Mutating a nanobody against 5-formyltetrahydrofolate cyclo-ligase

The target is 5-formyltetrahydrofolate cyclo-ligase from a Gammaproteobacteria bacterium: MKNSNDQSILRRKLRATRRALSNNERKDKSLAIFKLLSTFPPFKKAINIAAYWPTAEEVTTESLFQHSQRLGKKIYLPVIKSSNIQTGIMCFHHYEPNVTTLEPNRFGIYEPFESHTAEQICCSFDLIIVPVVGFNRNCDRIGMGGGFYDRYLSHVERQRSHFVGLAFACQQQHFEPKPHDVKLDAIITESGIIQRK

The starting nanobody, numbered sequentially like the target, is: QVQLQESGGGLVQAGGSLRLSCAVSGSLGDEYILGWYRQAPGKQREFVASISSDGETYYRDSVKGRFTISRDNAKNTVYLQMNSLKPEDTAVYYCNAIELDDDPAKGYYDYWGQGTQVTVSS

A model of the two together, with the target as the first chain:
């Protein structure tokens, strides 16, 4: 019990740090992150992009979605299929800005409404943009808990997909990853791009 | 073993208010999500609102601004304050707890209450 709680304590601290940013700071930093992402070669080459819908505290993705749409890139958002198994299976459904309606699921993740349509994708994408609560210089990440992304990413063929996290610089911390955690290929912050070596 | 018990349901006129309570007995881990779902006759159970162990809240769009979820850690109780009620809000309301686990083989554990009836008359 006591040692199993260490990452949850760190996660709460990191969320509090992220929450302390003002709305203006978050907006300005998110724009800087988007500008860096827009010049990042894996993003420029990507056609099918898995992304996330941000909470109020996360790096915003509105510019990413609008820019991607203008360039003919397709955005997909996660859907958790809880009816199949207790651990939940994460799949991705197409998202079209200003058309697709979103609704939060029981985990607090916004999903495309009526996401049971035929156009769902549970395979690798050109680029997978992953939500991050914390990260270190080695591109390890701390997520929301429950292991959804770590389970999903562990089955993705790495040669075909680039894993990128978006985070504010203040979310950087020292920590040891868990044995089954999946390392990202890059973390983009308002301060620059950290790439996995 | 975690058990959830809802209370506070009843009959109310449109525009009125109700406060639902969910008492949580037993021990959840450090990472969990408490929430409310509802099921109207002939329809599937739908998400209403949730609050994480860190205090983050989420709402179905149709209730946002009218409903407020909150938690009293000392009483181990989660509440749903429902204002500006509409006939469309009529349903059995269920309390839910999700206990998160970072172990990929476990993922999460799911607990449900027995439900409380809310009826909004026009």
């Amino acid at each position: 019990m006591k040692n199993s709680n260490d990452q949850s304590i760190l996660r709460r601290k990191l969320r509090a740090t992220r929450r302390a940013l003002s709305n203006n700071e978050r907006k300005d930093k998110s724009l800087a992150i988007f500008k860096l992402l827009s010049t990042f070669p894996p993003f420029k080459k990507a056609i099918n992009i898995a992304a996330y819908w941000p909470t109020a505290e996360e790096v915003t993705t509105e510019s990413l979605f609008q820019h991607s749409q203008r360039l003919g890139k397709k955005i997909y958002l996660p859907v958790i299929k809880s009816s199949n198994i207790q651990t939940g299976i994460m799949c991705f459904h197409h998202y079209e800005p200003n058309v697709t309606t979103l609704e939060p699921n029981r985990f607090g993740i916004y999903e495309p409404f009526e996401s049971h349509t035929a156009e769902q994708i549970c395979c690798s994408f050109d680029l997978i943009i992953v939500p991050v609560v914390g990260f270190n210089r080695n591109c390890d990440r701390i997520g929301m808990g429950g292991g959804f992304y770590d389970r999903y990413l562990s089955h993705v063929e790495r040669q075909r997909s680039h894993f990128v996290g978006l985070a504010f610089a203040c979310q950087q911390q020292h920590f040891e990853p868990k044995p089954h955690d999946v390392k990202l290929d890059a973390i983009i912050t308002e301060s620059g791009i950290i790439q996995r070596k | 073993q975690v058990q959830l018990q809802e209370s506070g349901g009843g009959l109310v006129q449109a525009g009125g208010s109700l406060r639902l309570s969910c008492a949580v007995s037993g021990s959840l881990g450090d990472e969990y999500i408490l929430g409310w779902y509802r099921q109207a006759p002939g329809k599937q159970r739908e998400f209403v609102a949730s609050i994480s162990s860190d205090g983050e809240t989420y709402y179905r769009d149709s209730v946002k601004g009218r409903f407020t979820i909150s938690r009293d850690n000392a009483k181990n109780t989660v509440y749903l304050q429902m204002n500006s009620l509409k006939p469309e809000d009529t349903a059995v309301y269920y309390c839910n707890a999700i206990e998160l686990d970072d172990d990929p083989a476990k993922g999460y554990y799911d607990y449900w209450g027995q439900g409380t009836q809310v009826t909004v008359s026009s």

All structures and effects described here are a model's predictions, and none has been measured.

1. The first mutant combines L100→H, D102→E and P104→D in the nanobody's CDR3. The starting design, our current lead, has no reliably modelled pose, so its contacts are unknown. Predicted binding is essentially unchanged. The mutant's placement is equally uncertain, and the mutations are dropped.

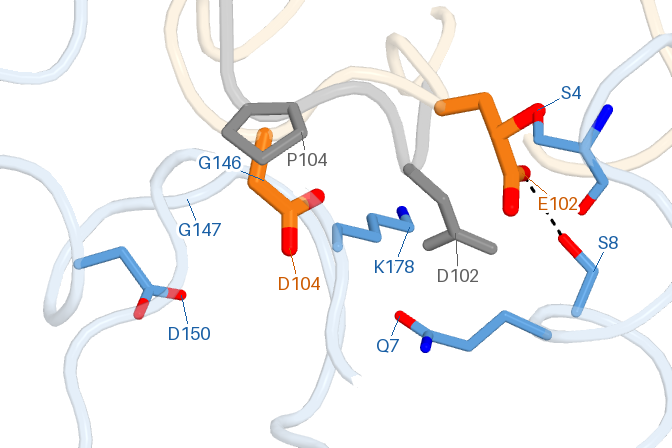
P104→D and D102→E near target Q7, D150 and K178, with the old binder overlaid on the new pose (old side chains gray, new orange, target residues blue). Dashes in these pictures mark polar contacts in a single prediction; the discussion ignores those that don't recur across predictions.

2. E56→Q and Y58→D alter CDR2, where contacts are also unknown. The pair is predicted to be harmful. It removes an aromatic ring and moves a negative charge, but without a dependable pose neither can be blamed.

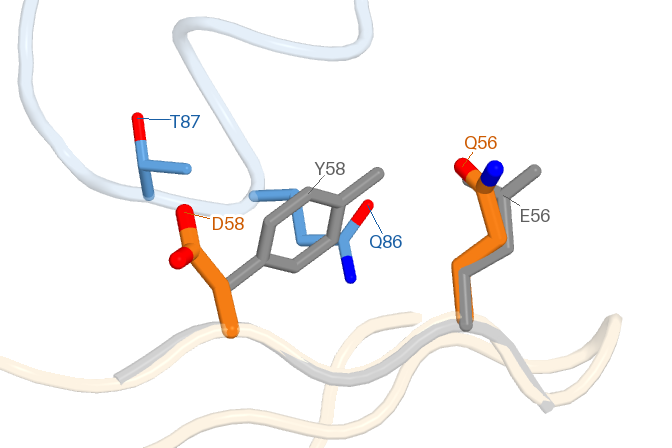
Y58→D and E56→Q near target Q86 and T87, with the old binder overlaid.

3. S50→D adds an acid to CDR2, and L100→Y puts a ring in CDR3, again at sites without known partners. Predicted binding is reduced. No clear pose emerges to explain why.

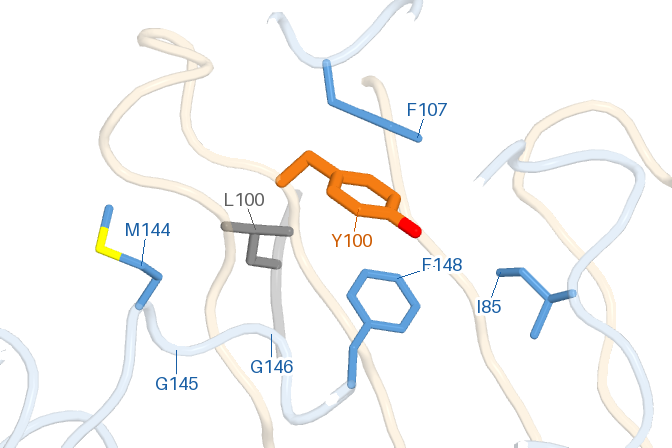
L100→Y near target F107, M144 and F148.

4. L100→V and D102→G shorten two CDR3 side chains of the still unplaced nanobody. They are predicted to be harmless. V100 rests against target G146 and G102 finds no steady partner, but with no advantage, the current lead stays.

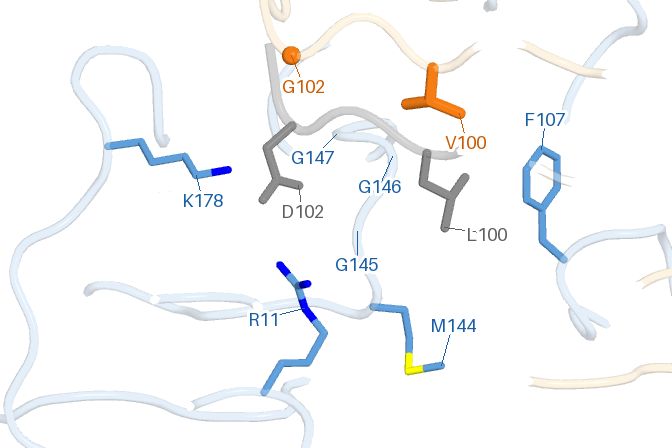
D102→G and L100→V near target R11, G146 and K178.

5. S53→L in CDR2 and A105→L in CDR3 replace small residues whose contacts are unknown. The result is a predicted gain, and this mutant becomes the current lead. A pose now emerges, with L105 against target H180 and L53 making no lasting contact. Leucine's larger nonpolar surface may suit the histidine ring, although the mutations are not tested separately.

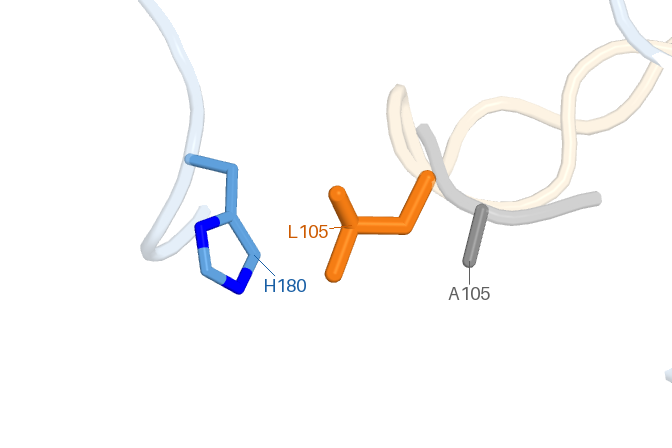
A105→L beside target H180.

6. Next come E99→I, G107→H and D110→W in CDR3. E99 has no steady partner, G107 grazes target G146 and R151, and D110 forms a salt bridge with target R106. The set is computed to be strongly unfavorable. The pose becomes uncertain, perhaps because tryptophan cannot pair charges with arginine, or because histidine crowds the glycine's place.

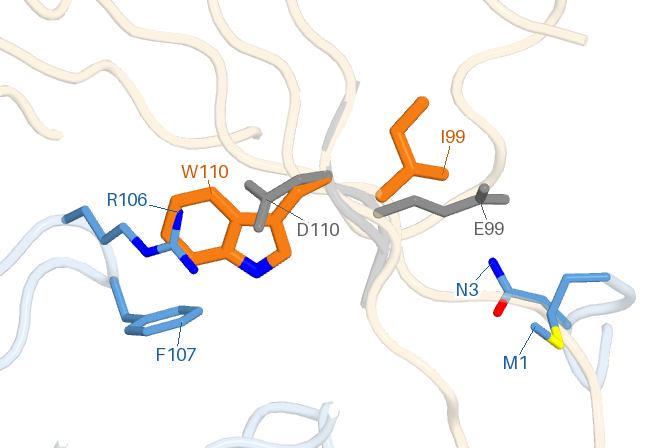
D110→W and E99→I near target R106 and F107, overlaid on the earlier pose.

7. D102→W and D110→W exchange acids for large rings. D102 forms salt bridges with target R11 and K178, as D110 does with target R106. A large predicted loss follows. No reliable pose remains, suggesting that these basic target residues prefer negative charge to bulk.

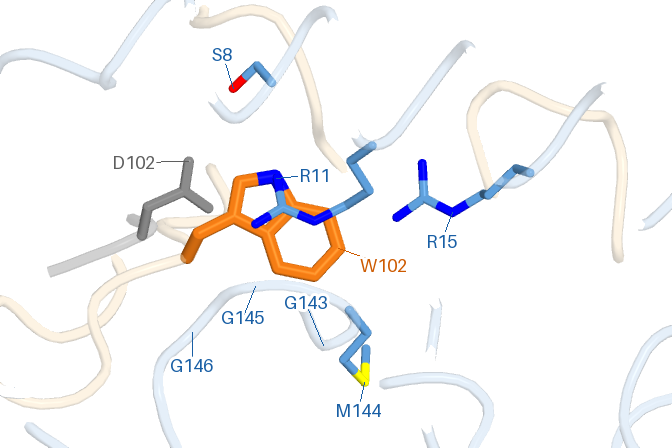
D102→W near target R11, R15 and M144, overlaid on the earlier pose.

8. This mutant carries E31→D, L53→S and K106→E. E31, in CDR1, pairs with target R11 and R15, L53 has no steady contact, and K106 brushes target T87. The combination is predicted to be damaging. D31 keeps the salt bridges and adds a hydrogen bond to target S8, S53 stays free, and E106 skims target Q86 and T87. These contacts do not explain the decline.

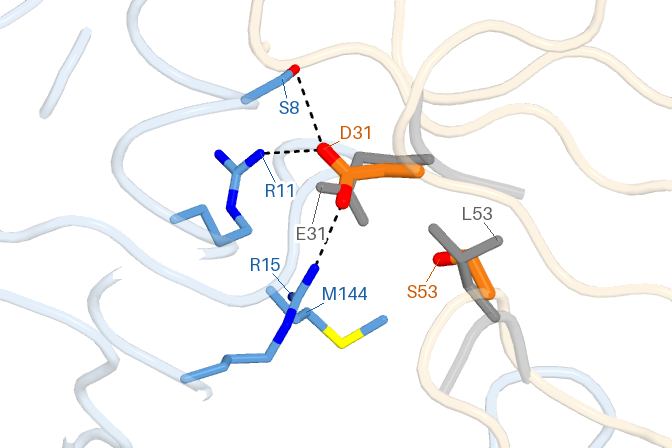
E31→D and L53→S near target S8, R11 and R15.

9. Y58→E and D101→R introduce new charges. Y58 lies against target P104, G108 and Y110, while D101 makes a backbone-to-backbone hydrogen bond with target G146. Predicted binding is sharply reduced, and the pose is no longer dependable. Glutamate probably cannot replace the ring's packing, and arginine may be unwelcome near so many basic target residues.

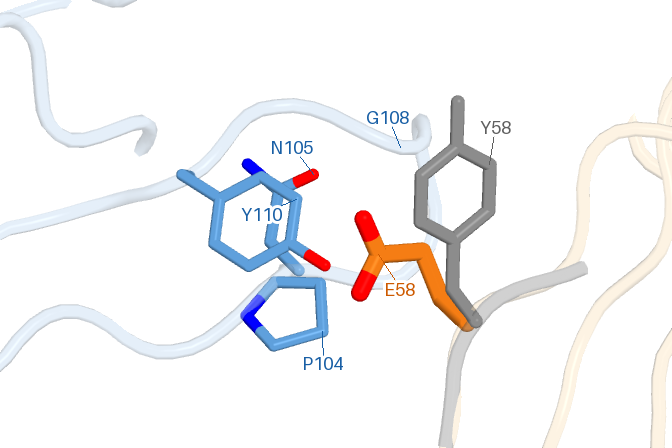
Y58→E near target P104, G108 and Y110, overlaid on the earlier pose.

10. G29→N changes a CDR1 residue with no steady partner. P104→A changes one that packs against target D150 and H180 and hydrogen-bonds through its backbone to target R151. Together they are predicted to be helpful and join the current lead. A104 keeps only the backbone bond, N29 remains free, and nanobody E31 switches from target R11 and R15 to R12. Replacing proline may let CDR3 relax, though either mutation could be responsible.

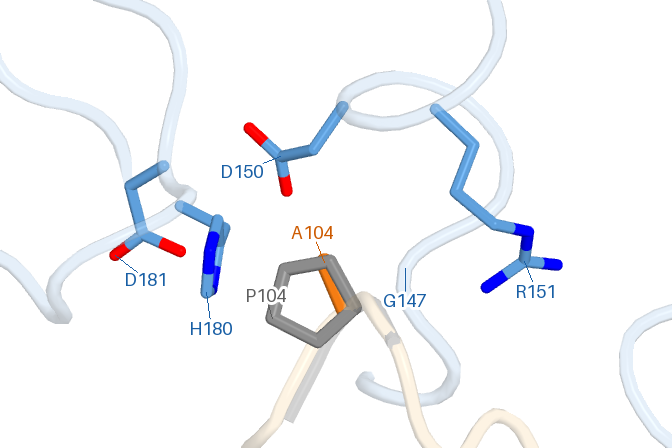
P104→A near target D150, R151 and H180.

11. S52→F, L53→V and Y108→R span CDR2 and CDR3. S52 grazes target G108, and L53 grazes target R15, R19 and M144. Y108 packs against target Q86, T87, F107 and F148. This mutant is computed to be unfavorable. The pose shifts, with F52 against target F107 and V53 brushing target R12. R108 hydrogen-bonds to the backbone of target T87 but loses F107 and approaches target R151, where repulsion may outweigh the new contacts.

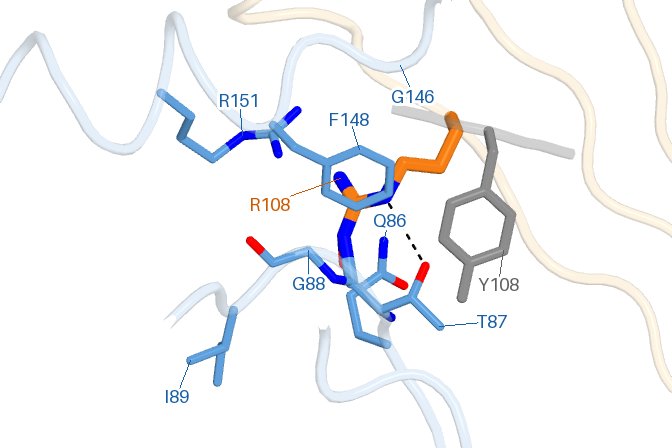
Y108→R near target T87, F148 and R151.

12. E31→D returns, now with S52→K and Y59→V. E31 hydrogen-bonds to target S8 and pairs with R12, S52 skims target G108, and Y59 has no steady partner. Predicted binding is improved, and the current lead takes all three. D31 pairs with target R11 and R15 while nanobody D30 takes over R12. K52 and V59 only brush target F107 and P104, respectively. Fuller pairing of the arginines may help, but E31→D also appears in the unfavorable mutant 8, so the accompanying changes seem to matter.

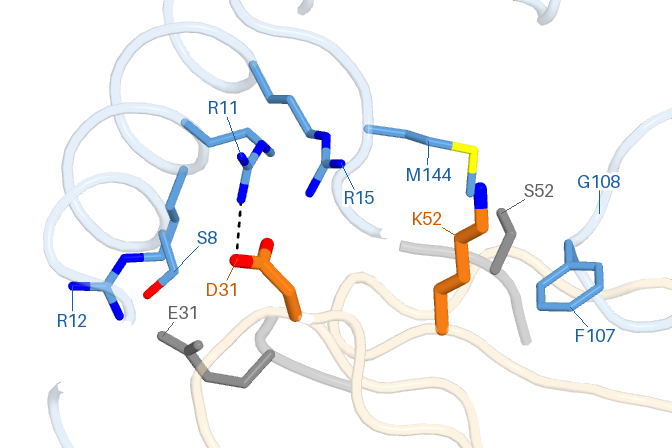
E31→D and S52→K near target R11, R12, R15 and F107.

13. I33→R, D101→S and D110→F touch CDR1 and CDR3. I33 packs against target F107, D101 bonds to the backbone of target G146, and D110 pairs with target R106. The set is predicted to be very harmful. The model cannot place the mutant reliably, plausibly because a nonpolar contact becomes charged while R106 loses its acid.

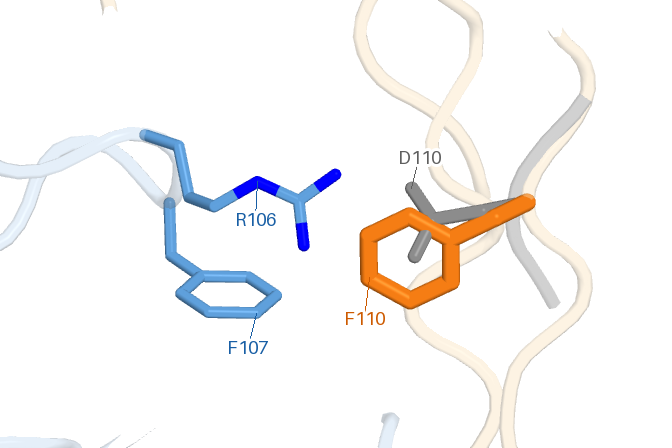
D110→F near target R106 and F107, overlaid on the earlier pose.

14. D54→E lengthens a CDR2 acid that pairs with target R19 but lies near target E57. I98→K replaces a CDR3 residue packed against target R106 and F107. The outcome is a large predicted loss, with no trustworthy pose. A lysine between an arginine and an aromatic ring is a likely cause, though the longer acid may contribute.

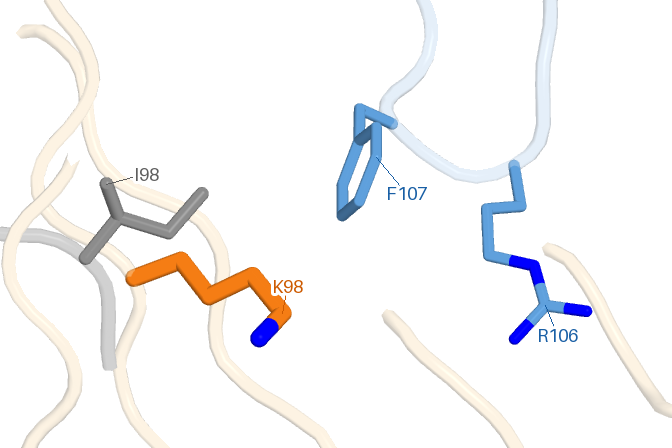
I98→K near target R106 and F107.

15. I33→V and L105→M are conservative swaps at residues that pack against target F107 and H180, respectively. They are predicted to be severely damaging. M105 still meets H180, but V33 loses F107 and only grazes target R106. Valine may be too short to reach the ring, although methionine could also fit less well.

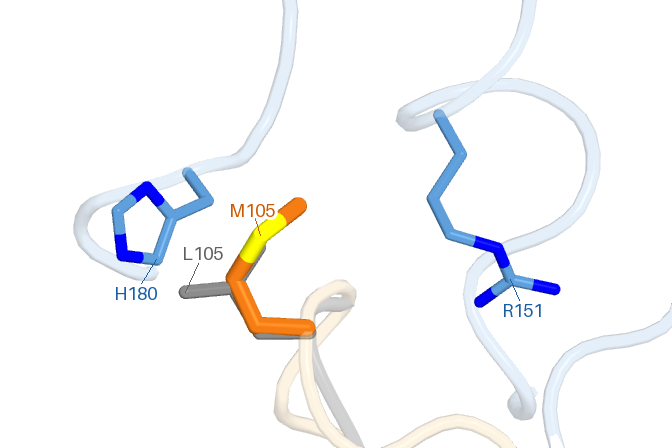
L105→M near target R151 and H180.

16. D30→E extends the acid paired with target R12, and Y108→L replaces the ring lying against target T87, F107 and F148. Predicted binding is greatly reduced. E30 keeps its salt bridge, but L108 loses F107, and nanobody D31 lets go of target R15. As in mutant 11, the missing aromatic contact may matter.

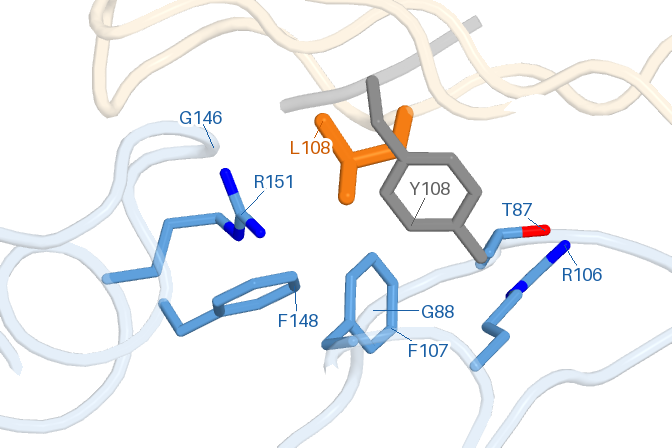
Y108→L near target T87, F107 and F148.

17. L100→F, A104→S and L105→E all lie in CDR3. L100 packs against target F107, M144, G145 and G146, A104 bonds through its backbone to target R151, and L105 covers target H180. The mutant is computed to be highly unfavorable. F100 loses M144, S104 and E105 have no steady partners, and nanobody D101 loses its bond to target G146. The loop probably no longer seats properly.

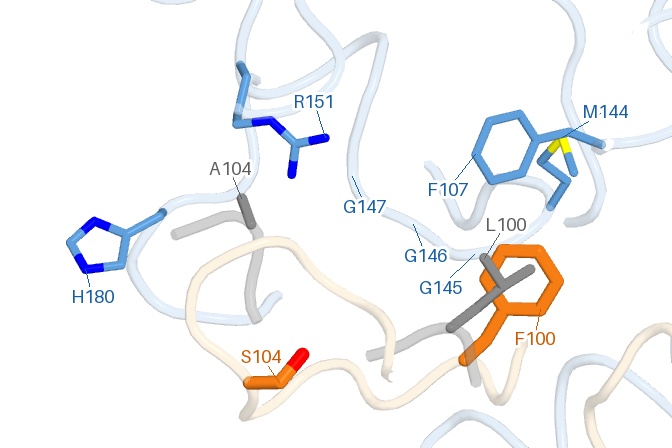
L100→F and A104→S near target M144, G146 and R151.

18. I98→V, E99→D and L100→M keep each residue's character. I98 packs against target R106 and F107, E99 has no steady partner, and L100 spans target F107 and M144 to G146. A large predicted loss results. V98 keeps its partners and D99 stays free, but M100 loses target M144 and G146, and nanobody D31 loses target R15. Leucine's branched shape may fit here better than methionine or phenylalanine.

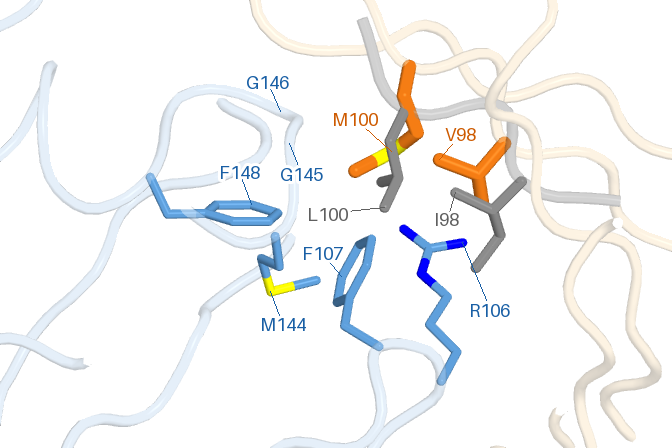
L100→M and I98→V near target R106, F107 and M144.

The best design is mutant 12, which carries G29→N, E31→D, S52→K, S53→L, Y59→V, P104→A and A105→L. Its predicted binding is far better than the start's, with moderate confidence in the interface: QVQLQESGGGLVQAGGSLRLSCAVSGSLNDDYILGWYRQAPGKQREFVASIKLDGETYVRDSVKGRFTISRDNAKNTVYLQMNSLKPEDTAVYYCNAIELDDDALKGYYDYWGQGTQVTVSS

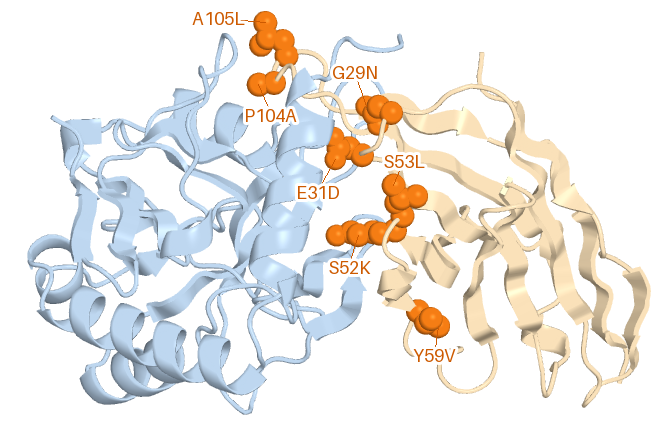
The final complex, with the target pale blue, the nanobody pale orange and the mutated side chains as orange spheres.

The predictions favor acids facing the target's arginines: nanobody D30, D31, D54 and D102 meet target R11, R12, R15 and R19, and D110 meets target R106. They also favor close nonpolar packing around target F107, supplied by nanobody I33, I98, L100 and Y108. Nanobody Y58 provides a ring for target P104 and Y110, L105 covers target H180, and the backbones of D101 and A104 bond to target G146 and R151.

Because mutations come in groups, individual preferences remain inferences. The predictions argue against replacing the paired acids with aromatic residues, putting positive charge near target R106 or R151, and reshaping the side chains around target F107, even conservatively.